# Mutational analysis of a minibinder against an HDOD domain-containing protein

The starting design is a 68-residue minibinder with no reliably modelled position on its target, an HDOD domain-containing protein from Alteromonadaceae. All structures and binding effects here are computed, not measured, and may be mistaken.

Target sequence: MISEQQIAEYASHSFTLPDTCNKLRSMLDDDNTDMDDIARVIALDPALSSKLLKLANSSLFRFPSAVSSISKALNIIGGEAMYNLALVETANSAFKHFASPGIDLVRFWKQSVYCALIAKHLGKHCRIRGSEYLFTIGLLHQLAEVVVAKMDPEVAQQCQNLEEEQKPWERQKEMLGATYAECSAAILRHWQLPEQFCYVLSNNHNFAKALDNKEVAILYLSARLALPMADPSFSQKMGMNEDLMNTLALESYDITNITRLVTMEASQLLAIMNPENFQPTEE

Starting sequence: DDDDDDVDLFFNFLLLYFLLSEFFDKNGSFDEDEIRDILRKFFGGDDGDNERFDRFLSILISLFKFRR

Predicted starting complex, target first:
Amino acid sequence: MISEQQIAEYASHSFTLPDTCNKLRSMLDDDNTDMDDIARVIALDPALSSKLLKLANSSLFRFPSAVSSISKALNIIGGEAMYNLALVETANSAFKHFASPGIDLVRFWKQSVYCALIAKHLGKHCRIRGSEYLFTIGLLHQLAEVVVAKMDPEVAQQCQNLEEEQKPWERQKEMLGATYAECSAAILRHWQLPEQFCYVLSNNHNFAKALDNKEVAILYLSARLALPMADPSFSQKMGMNEDLMNTLALESYDITNITRLVTMEASQLLAIMNPENFQPTEE
Amino acid sequence: DDDDDDVDLFFNFLLLYFLLSEFFDKNGSFDEDEIRDILRKFFGGDDGDNERFDRFLSILISLFKFRR
Repeated sequence: MISEQQIAEYASHSFTLPDTCNKLRSMLDDDNTDMDDIARVIALDPALSSKLLKLANSSLFRFPSAVSSISKALNIIGGEAMYNLALVETANSAFKHFASPGIDLVRFWKQSVYCALIAKHLGKHCRIRGSEYLFTIGLLHQLAEVVVAKMDPEVAQQCQNLEEEQKPWERQKEMLGATYAECSAAILRHWQLPEQFCYVLSNNHNFAKALDNKEVAILYLSARLALPMADPSFSQKMGMNEDLMNTLALESYDITNITRLVTMEASQLLAIMNPENFQPTEE
Repeated sequence: DDDDDDVDLFFNFLLLYFLLSEFFDKNGSFDEDEIRDILRKFFGGDDGDNERFDRFLSILISLFKFRR
């Protein structure tokens, strides 16, 4: 039986975060860092620097001459937005690295995207600092699922074999001694992401912590709304709890509005992929 | 292979939407010609798939209309 620690060690040995992610976070947390220091770090990452310059030289920013420096582009975009961009790039690379035929990747992509979008909208509704941050941990909240599927396809398959009324994370706990959220947080911790990211994710199935911390509450609810949107066999009411809703100052109408908005956003964004990729692999 | 290309395309568009959303939140509205220009720069000019470009443009315009 594989453990949470073995999963995290496997992931961290087979996939390494770009130095850019770690350096950006360290520099943004240091009050003495200026934008020129951050720009030097970005310049060492050709993919990020290219994307940043393409955006900054577009007619959207209306500069009279082409922006040639990363420092100028960074002042337009902002350091926190740049860090989250680097993390989304990293998520793409990690998902590709761990992709395998042992899991329904279409359902996985939908679930990840729905959770990210719901978490972002809930963070803005609740006025949580850094809504981009909640997007990122929502996108990564089931990272361990693809890691386990590549590492041990038979265990991944057993985690999908639910008993009547059984929640996926309950089955994961039986098979692994931990949920995929806890395993994903362990992976992120080995990748040295901020402790706050790891704390929120590791407590994704801890209702008591959700009542005590709004960021935990947001991810708790987002994951439970995202799951039935990606797999309709699950109840849409799974995350609906009066105490949790009161903690976030949410009404049922707010949930209806957010899920309607996210359904439209996600359908548009996912349609960029080949529509045939969204068909079930089995009937 | 083809699935990897689709995943890259998806994440590049997600990144563009994320960046434009940050700009919109800080600086205000877009017009269609501005969206068209950045989409062209971000995904290239002549890849031979005008249907894809038109689809992406329509998606972005719709998403930012909805955010008003």

Each variant is made from, and compared with, the best design so far, called the reference. Mutations are always in the binder.

## 1. F18L+G44D

In the F18L+G44D variant, predicted recognition of the target improves on the starting design. A defined complex appears: binder Leu18, in helix 1, rests against target Leu85, Val88 and Phe135, while Asp44, in a binder loop, forms a salt bridge with target Lys54. Both pairings are chemically apt, but their contributions cannot be separated. This variant becomes the reference.

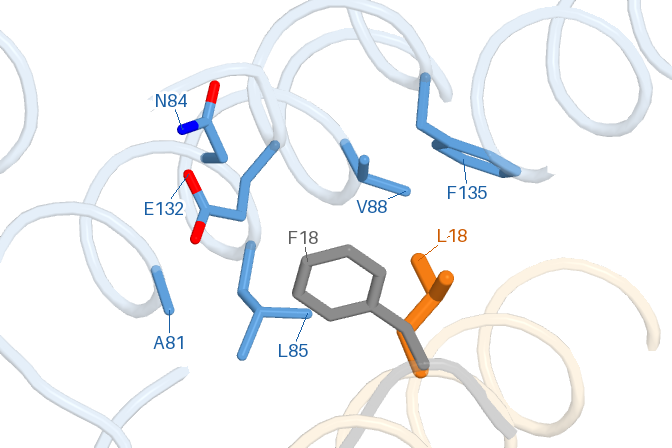
F18L near target Leu85, Val88 and Phe135, with the old side chain gray, the new one orange and target residues blue. The close-ups each come from a single predicted structure, whose polar contacts are dashed; the text goes by what most predictions agree on, which may be fewer bonds.

## 2. F23L+F56S

Introducing F23L+F56S is predicted to lower binding. In helix 1, binder Phe23 contacts target Leu60, Phe61 and Ile76, whereas leucine reaches only Phe61. In helix 3, binder Phe56 lies against target Ile272, which serine merely grazes. Reduced nonpolar coverage may explain the loss, and the reference stands.

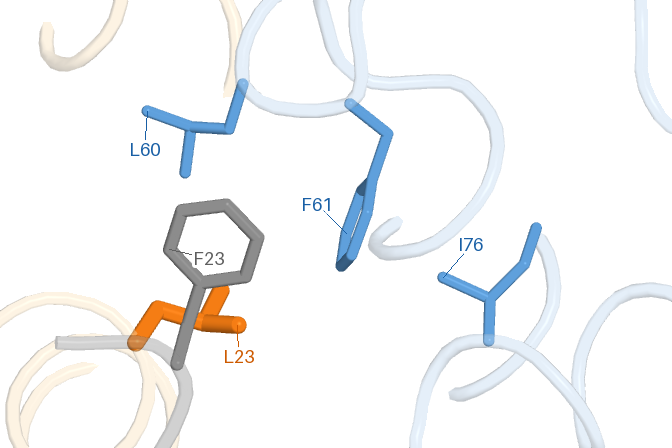
F23L beside target Leu60, Phe61 and Ile76.

## 3. D6R

For D6R, computed binding is roughly at parity with the reference. In helix 1, arginine keeps the aspartate's contact with target Met273 and adds Pro275, but the bridge from binder Asp44 to target Lys54 disappears. The changes may offset each other, and D6R is not retained.

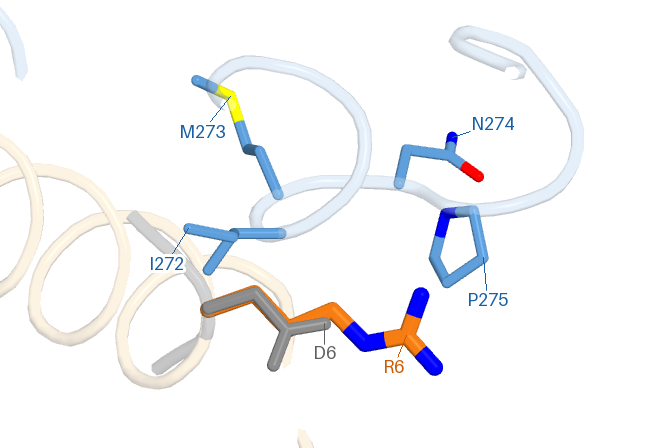
D6R beside target Met273 and Pro275.

## 4. F11S+K26W

Placed in the reference, F11S+K26W appears strongly unfavorable to predicted binding. Binder Phe11 ordinarily nestles among target Ala91, Asn92, Phe95 and Trp109, and binder Lys26, also in helix 1, hydrogen-bonds to the backbone of target Ile76 and Ile77. Serine cannot fill that space, and tryptophan lacks lysine's flexible amine. The variant has no dependable placement and is dropped.

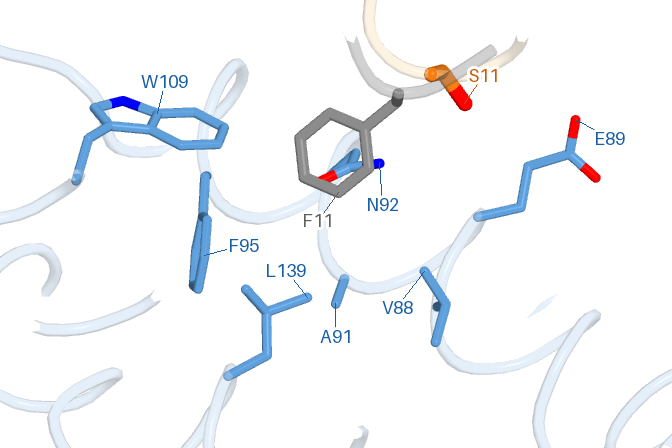
F11S amid target Ala91, Asn92, Phe95 and Trp109.

## 5. F11L+E22W

With F11L+E22W, modelled recognition is poorer than in the reference. Binder Leu11 touches target Glu89 and Asn92 but no longer Ala91, Phe95 or Trp109. Further along helix 1, tryptophan at 22 keeps the glutamate's contact with target Ala81 and trades Ile77 for Asn84, Leu85 and Glu132. Lost aromatic packing at 11 may outweigh these additions, and neither mutation is kept.

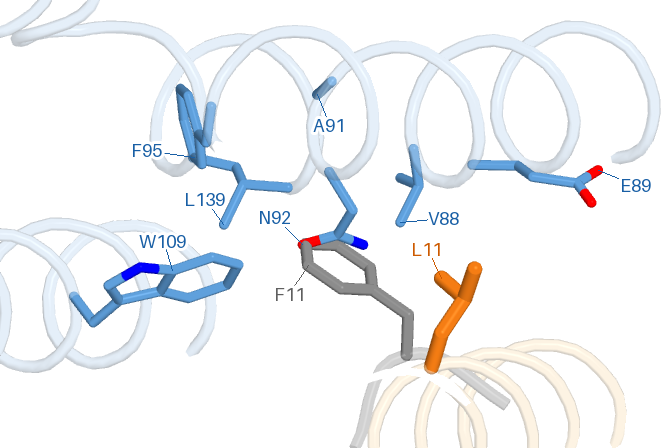
F11L amid target Glu89, Asn92, Phe95 and Trp109.

## 6. V7L

Introducing V7L is expected to raise binding. Binder Val7, in helix 1, contacts target Lys96, Trp109 and Met273; leucine keeps these and also reaches Phe95. Binder Phe11 gains target Leu139 as well, suggesting that the longer side chain improves the fit of this hydrophobic cluster. V7L joins the reference.

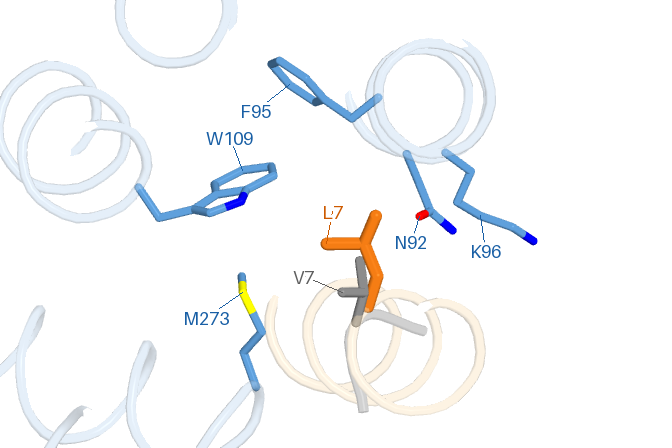
V7L beside target Phe95, Lys96, Trp109 and Met273.

## 7. L19N+F30S

For L19N+F30S, the computed result is a loss of binding relative to the reference. In helix 1, binder Leu19 contacts target Leu55 and Leu85; asparagine gives up Leu85 and hydrogen-bonds to target Ser59. In a binder loop, Phe30 covers target Leu60, whereas serine finds no lasting partner. The new hydrogen bond apparently cannot repay the lost nonpolar contact, so the reference stands.

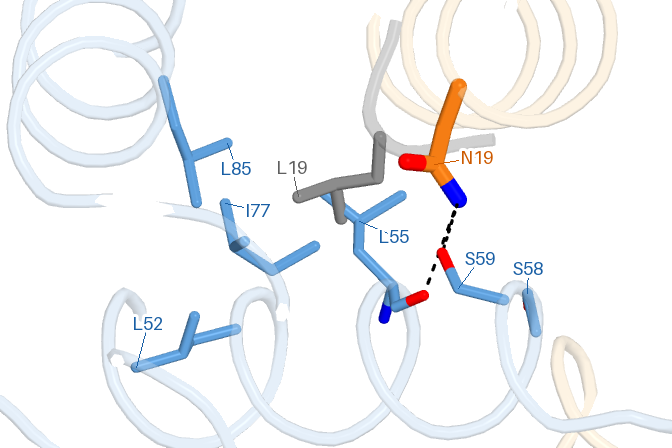
L19N beside target Leu55, Ser59 and Leu85.

## 8. F23L

On its own, F23L seems inconsequential for predicted binding. Leucine again keeps target Phe61 while releasing Leu60 and Ile76, and binder Tyr17 gains target Leu117. This points to F56S as the likelier liability in variant 2, although the reference has since changed. F23L is not retained.

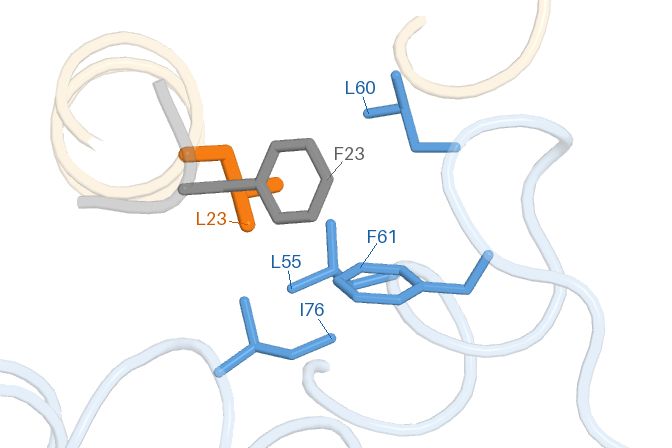
F23L beside target Leu55, Leu60, Phe61 and Ile76.

## 9. F11L+Y17F+L20I

In the F11L+Y17F+L20I variant, predicted recognition is far poorer, and no reliable complex forms. Within helix 1, the mutations remove the Phe11 ring from its target pocket, delete the Tyr17 hydroxyl that can hydrogen-bond to target Glu265, and reshape Leu20, which only brushes target Leu55 and Leu60. Any of them could contribute, and none is kept.

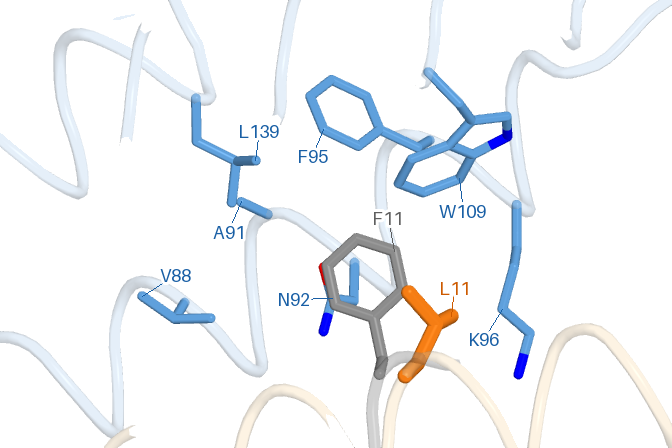
F11L amid target Val88, Phe95, Trp109 and Leu139.

## 10. L20Y

Introducing L20Y is predicted to lower binding sharply. Binder Leu20 makes only glancing contact with target Leu55 and Leu60, yet tyrosine leaves the binder without a credible placement. Lost contacts alone do not explain so large an effect. The leucine stays.

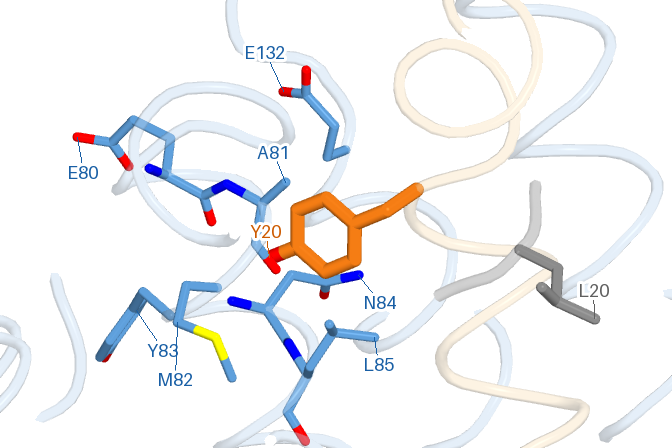
L20Y, with the variant laid onto the earlier design's pose, near target Ala81, Asn84, Leu85 and Glu132.

## 11. L20W

For L20W, computed binding shows a large loss. Tryptophan offers more surface than leucine to target Leu55 and Leu60, but again no dependable complex results. A bulky ring may not fit here, and the mutation is discarded.

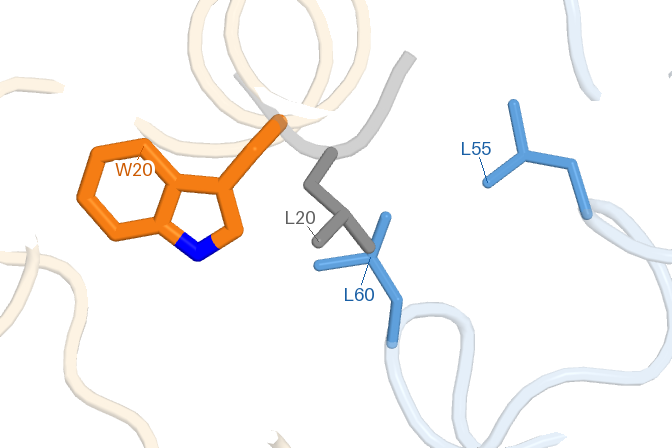
L20W near target Leu55 and Leu60.

## 12. L20F

L20F, too, appears strongly unfavorable to predicted binding. Binder Phe20 makes no persistent target contact, and in helix 3, binder Ile59 and Phe66 lose target Ile272 and Met264, respectively. Since phenylalanine has no polar group, size or shape is the likelier problem for all three aromatics, perhaps through disturbed packing of the binder's helices. The reference stands.

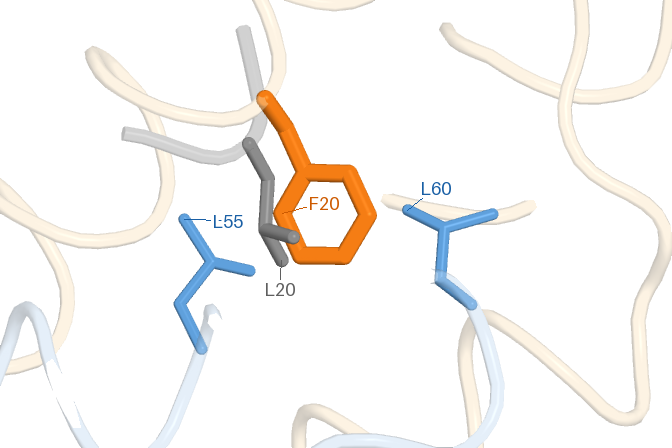
L20F near target Leu55 and Leu60.

## 13. F23H+L63I

With F23H+L63I, modelled recognition improves over the reference. Binder His23 keeps only target Leu60 among the phenylalanine's partners. In helix 3, isoleucine at 63 retains the leucine's contacts with target Glu265 and Leu269 and adds Met264 and Gln268. The branched side chain may fit that target helix better, though neither mutation is tested alone. Both are carried forward.

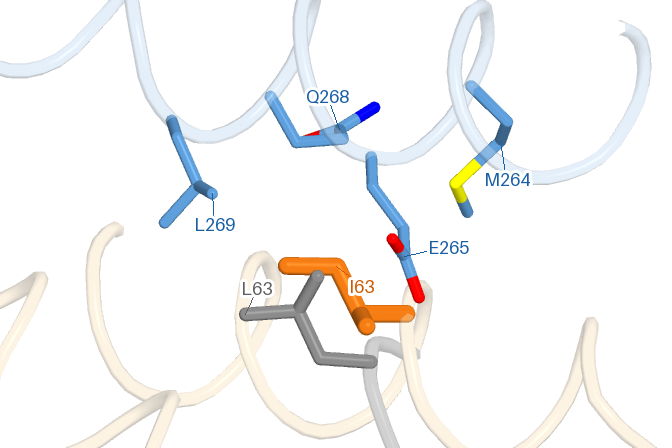
L63I against target Met264, Glu265, Gln268 and Leu269.

## 14. L15I+S21D+R55L

Introducing L15I+S21D+R55L is expected to raise binding. In helix 1, binder Ile15 keeps target Leu85 and Val88 but releases Lys51. Binder Asp21 replaces the serine's hydrogen bond to target Lys120 with salt bridges to Lys120 and Lys124. In helix 3, binder Leu55 forfeits the arginine's hydrogen bond to the backbone of target Ala271 and has no stable target partner. Charge complementarity at 21 is a plausible but unisolated cause, and all three mutations enter the reference.

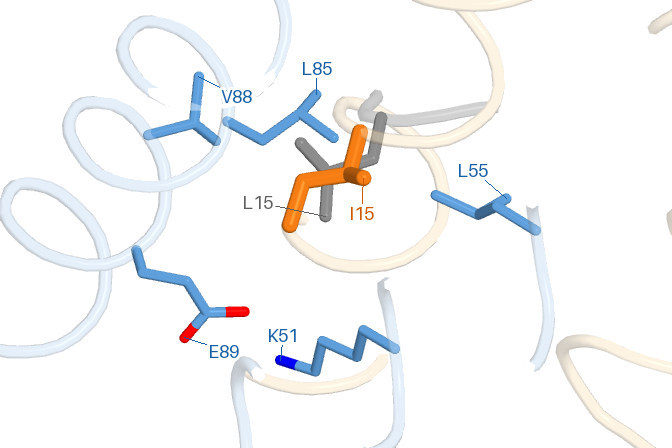
L15I beside target Lys51, Leu85 and Val88.

## 15. F11K+L18F

For F11K+L18F, the computed result is a large loss of binding. Lysine at 11 abandons the phenylalanine's pocket, contacting target Glu89 and forming a salt bridge with target Asp45 in an altered pose. Phenylalanine at 18 adds target Leu85 and Glu132 to the leucine's Lys120 and Phe135. A charged side chain is probably ill suited to the largely nonpolar pocket, though L18F also reverses an earlier mutation. Neither is kept.

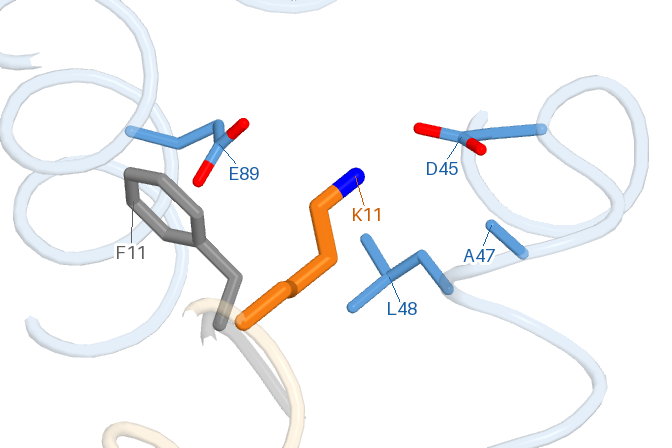
F11K, with the old binder laid onto the new pose, near target Asp45 and Glu89.

## 16. E22R+K41G

E22R+K41G seems unfavorable to predicted binding. Binder Glu22 has no steady partner in the reference, whereas arginine touches target Ala81, hydrogen-bonds to the backbone of Ile77 and forms a salt bridge with Glu132. In helix 2, glycine at 41 removes the lysine's hydrogen bond to the backbone of target Asn57 and only skims Lys54. Glycine may also loosen the helix, outweighing the new contacts. The reference stands.

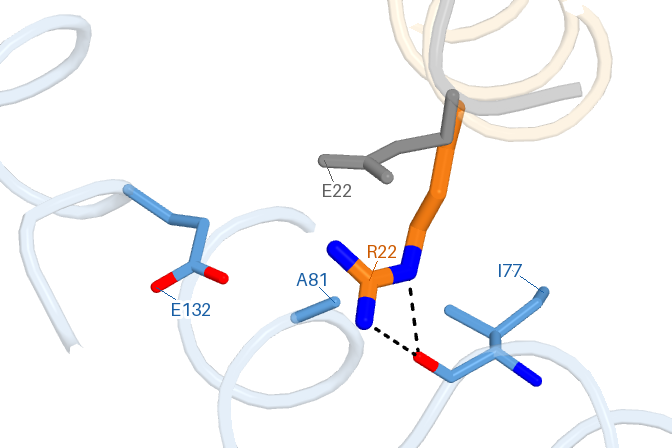
E22R beside target Ile77, Ala81 and Glu132.

## 17. F10H+F56Q

In the F10H+F56Q variant, predicted recognition is far poorer. Binder Phe10, in helix 1, sits against target Val113, Leu269, Leu270 and Met273, and binder Phe56 covers target Ile272. With both replaced, no reliable complex forms, probably because polar side chains suit this hydrophobic surface poorly. The variant is discarded.

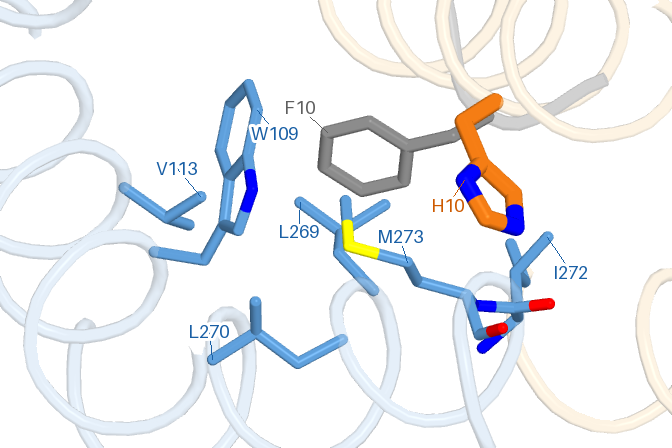
F10H, with the variant laid onto the earlier design's pose, near target Val113, Leu269, Leu270 and Met273.

## Overall design and target preferences

The best design is variant 14, carrying V7L+L15I+F18L+S21D+F23H+G44D+R55L+L63I. It is predicted to bind far better than the starting design, with a confidently modelled interface.

Final sequence: DDDDDDLDLFFNFLILYLLLDEHFDKNGSFDEDEIRDILRKFFDGDDGDNERFDLFLSILISIFKFRR

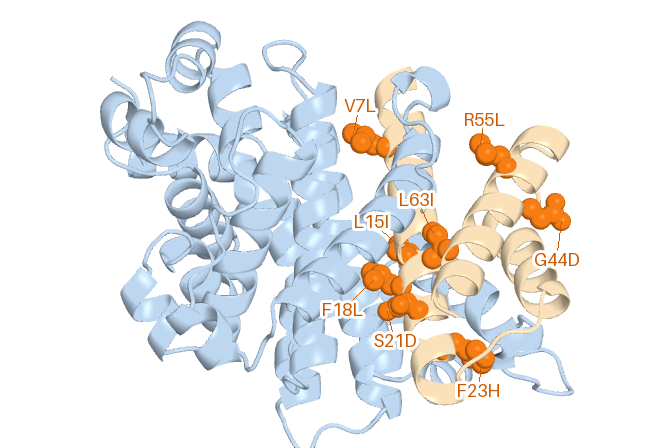
The final complex, with the target pale blue, the binder pale orange and side chains that differ from the start as orange spheres.

The predictions favor a hydrophobic face on binder helix 1. Phe11 occupies the target pocket around Phe95 and Trp109, Phe10 covers the patch around target Leu269, and leucine outperforms valine at binder position 7. Aliphatic residues at binder positions 15, 18 and 19 extend this face. From helix 3, Phe56 and Ile63 meet the target stretch from Glu265 to Ile272.

The favored design also pairs polar groups: binder Asp21 and Asp25 with target Lys124, Asp21 and Tyr17 with target Lys120, Tyr17 with target Glu265, and binder Lys41 with the backbone of target Asn57. Binder position 23 is comparatively tolerant.

The predictions most clearly disfavor aromatic residues at binder position 20. Every variant that replaces Phe11, makes position 10, 19 or 56 polar, or puts glycine at 41 also fares worse, though each carries other mutations. In these models, new polar contacts generally fail to compensate for lost hydrophobic packing.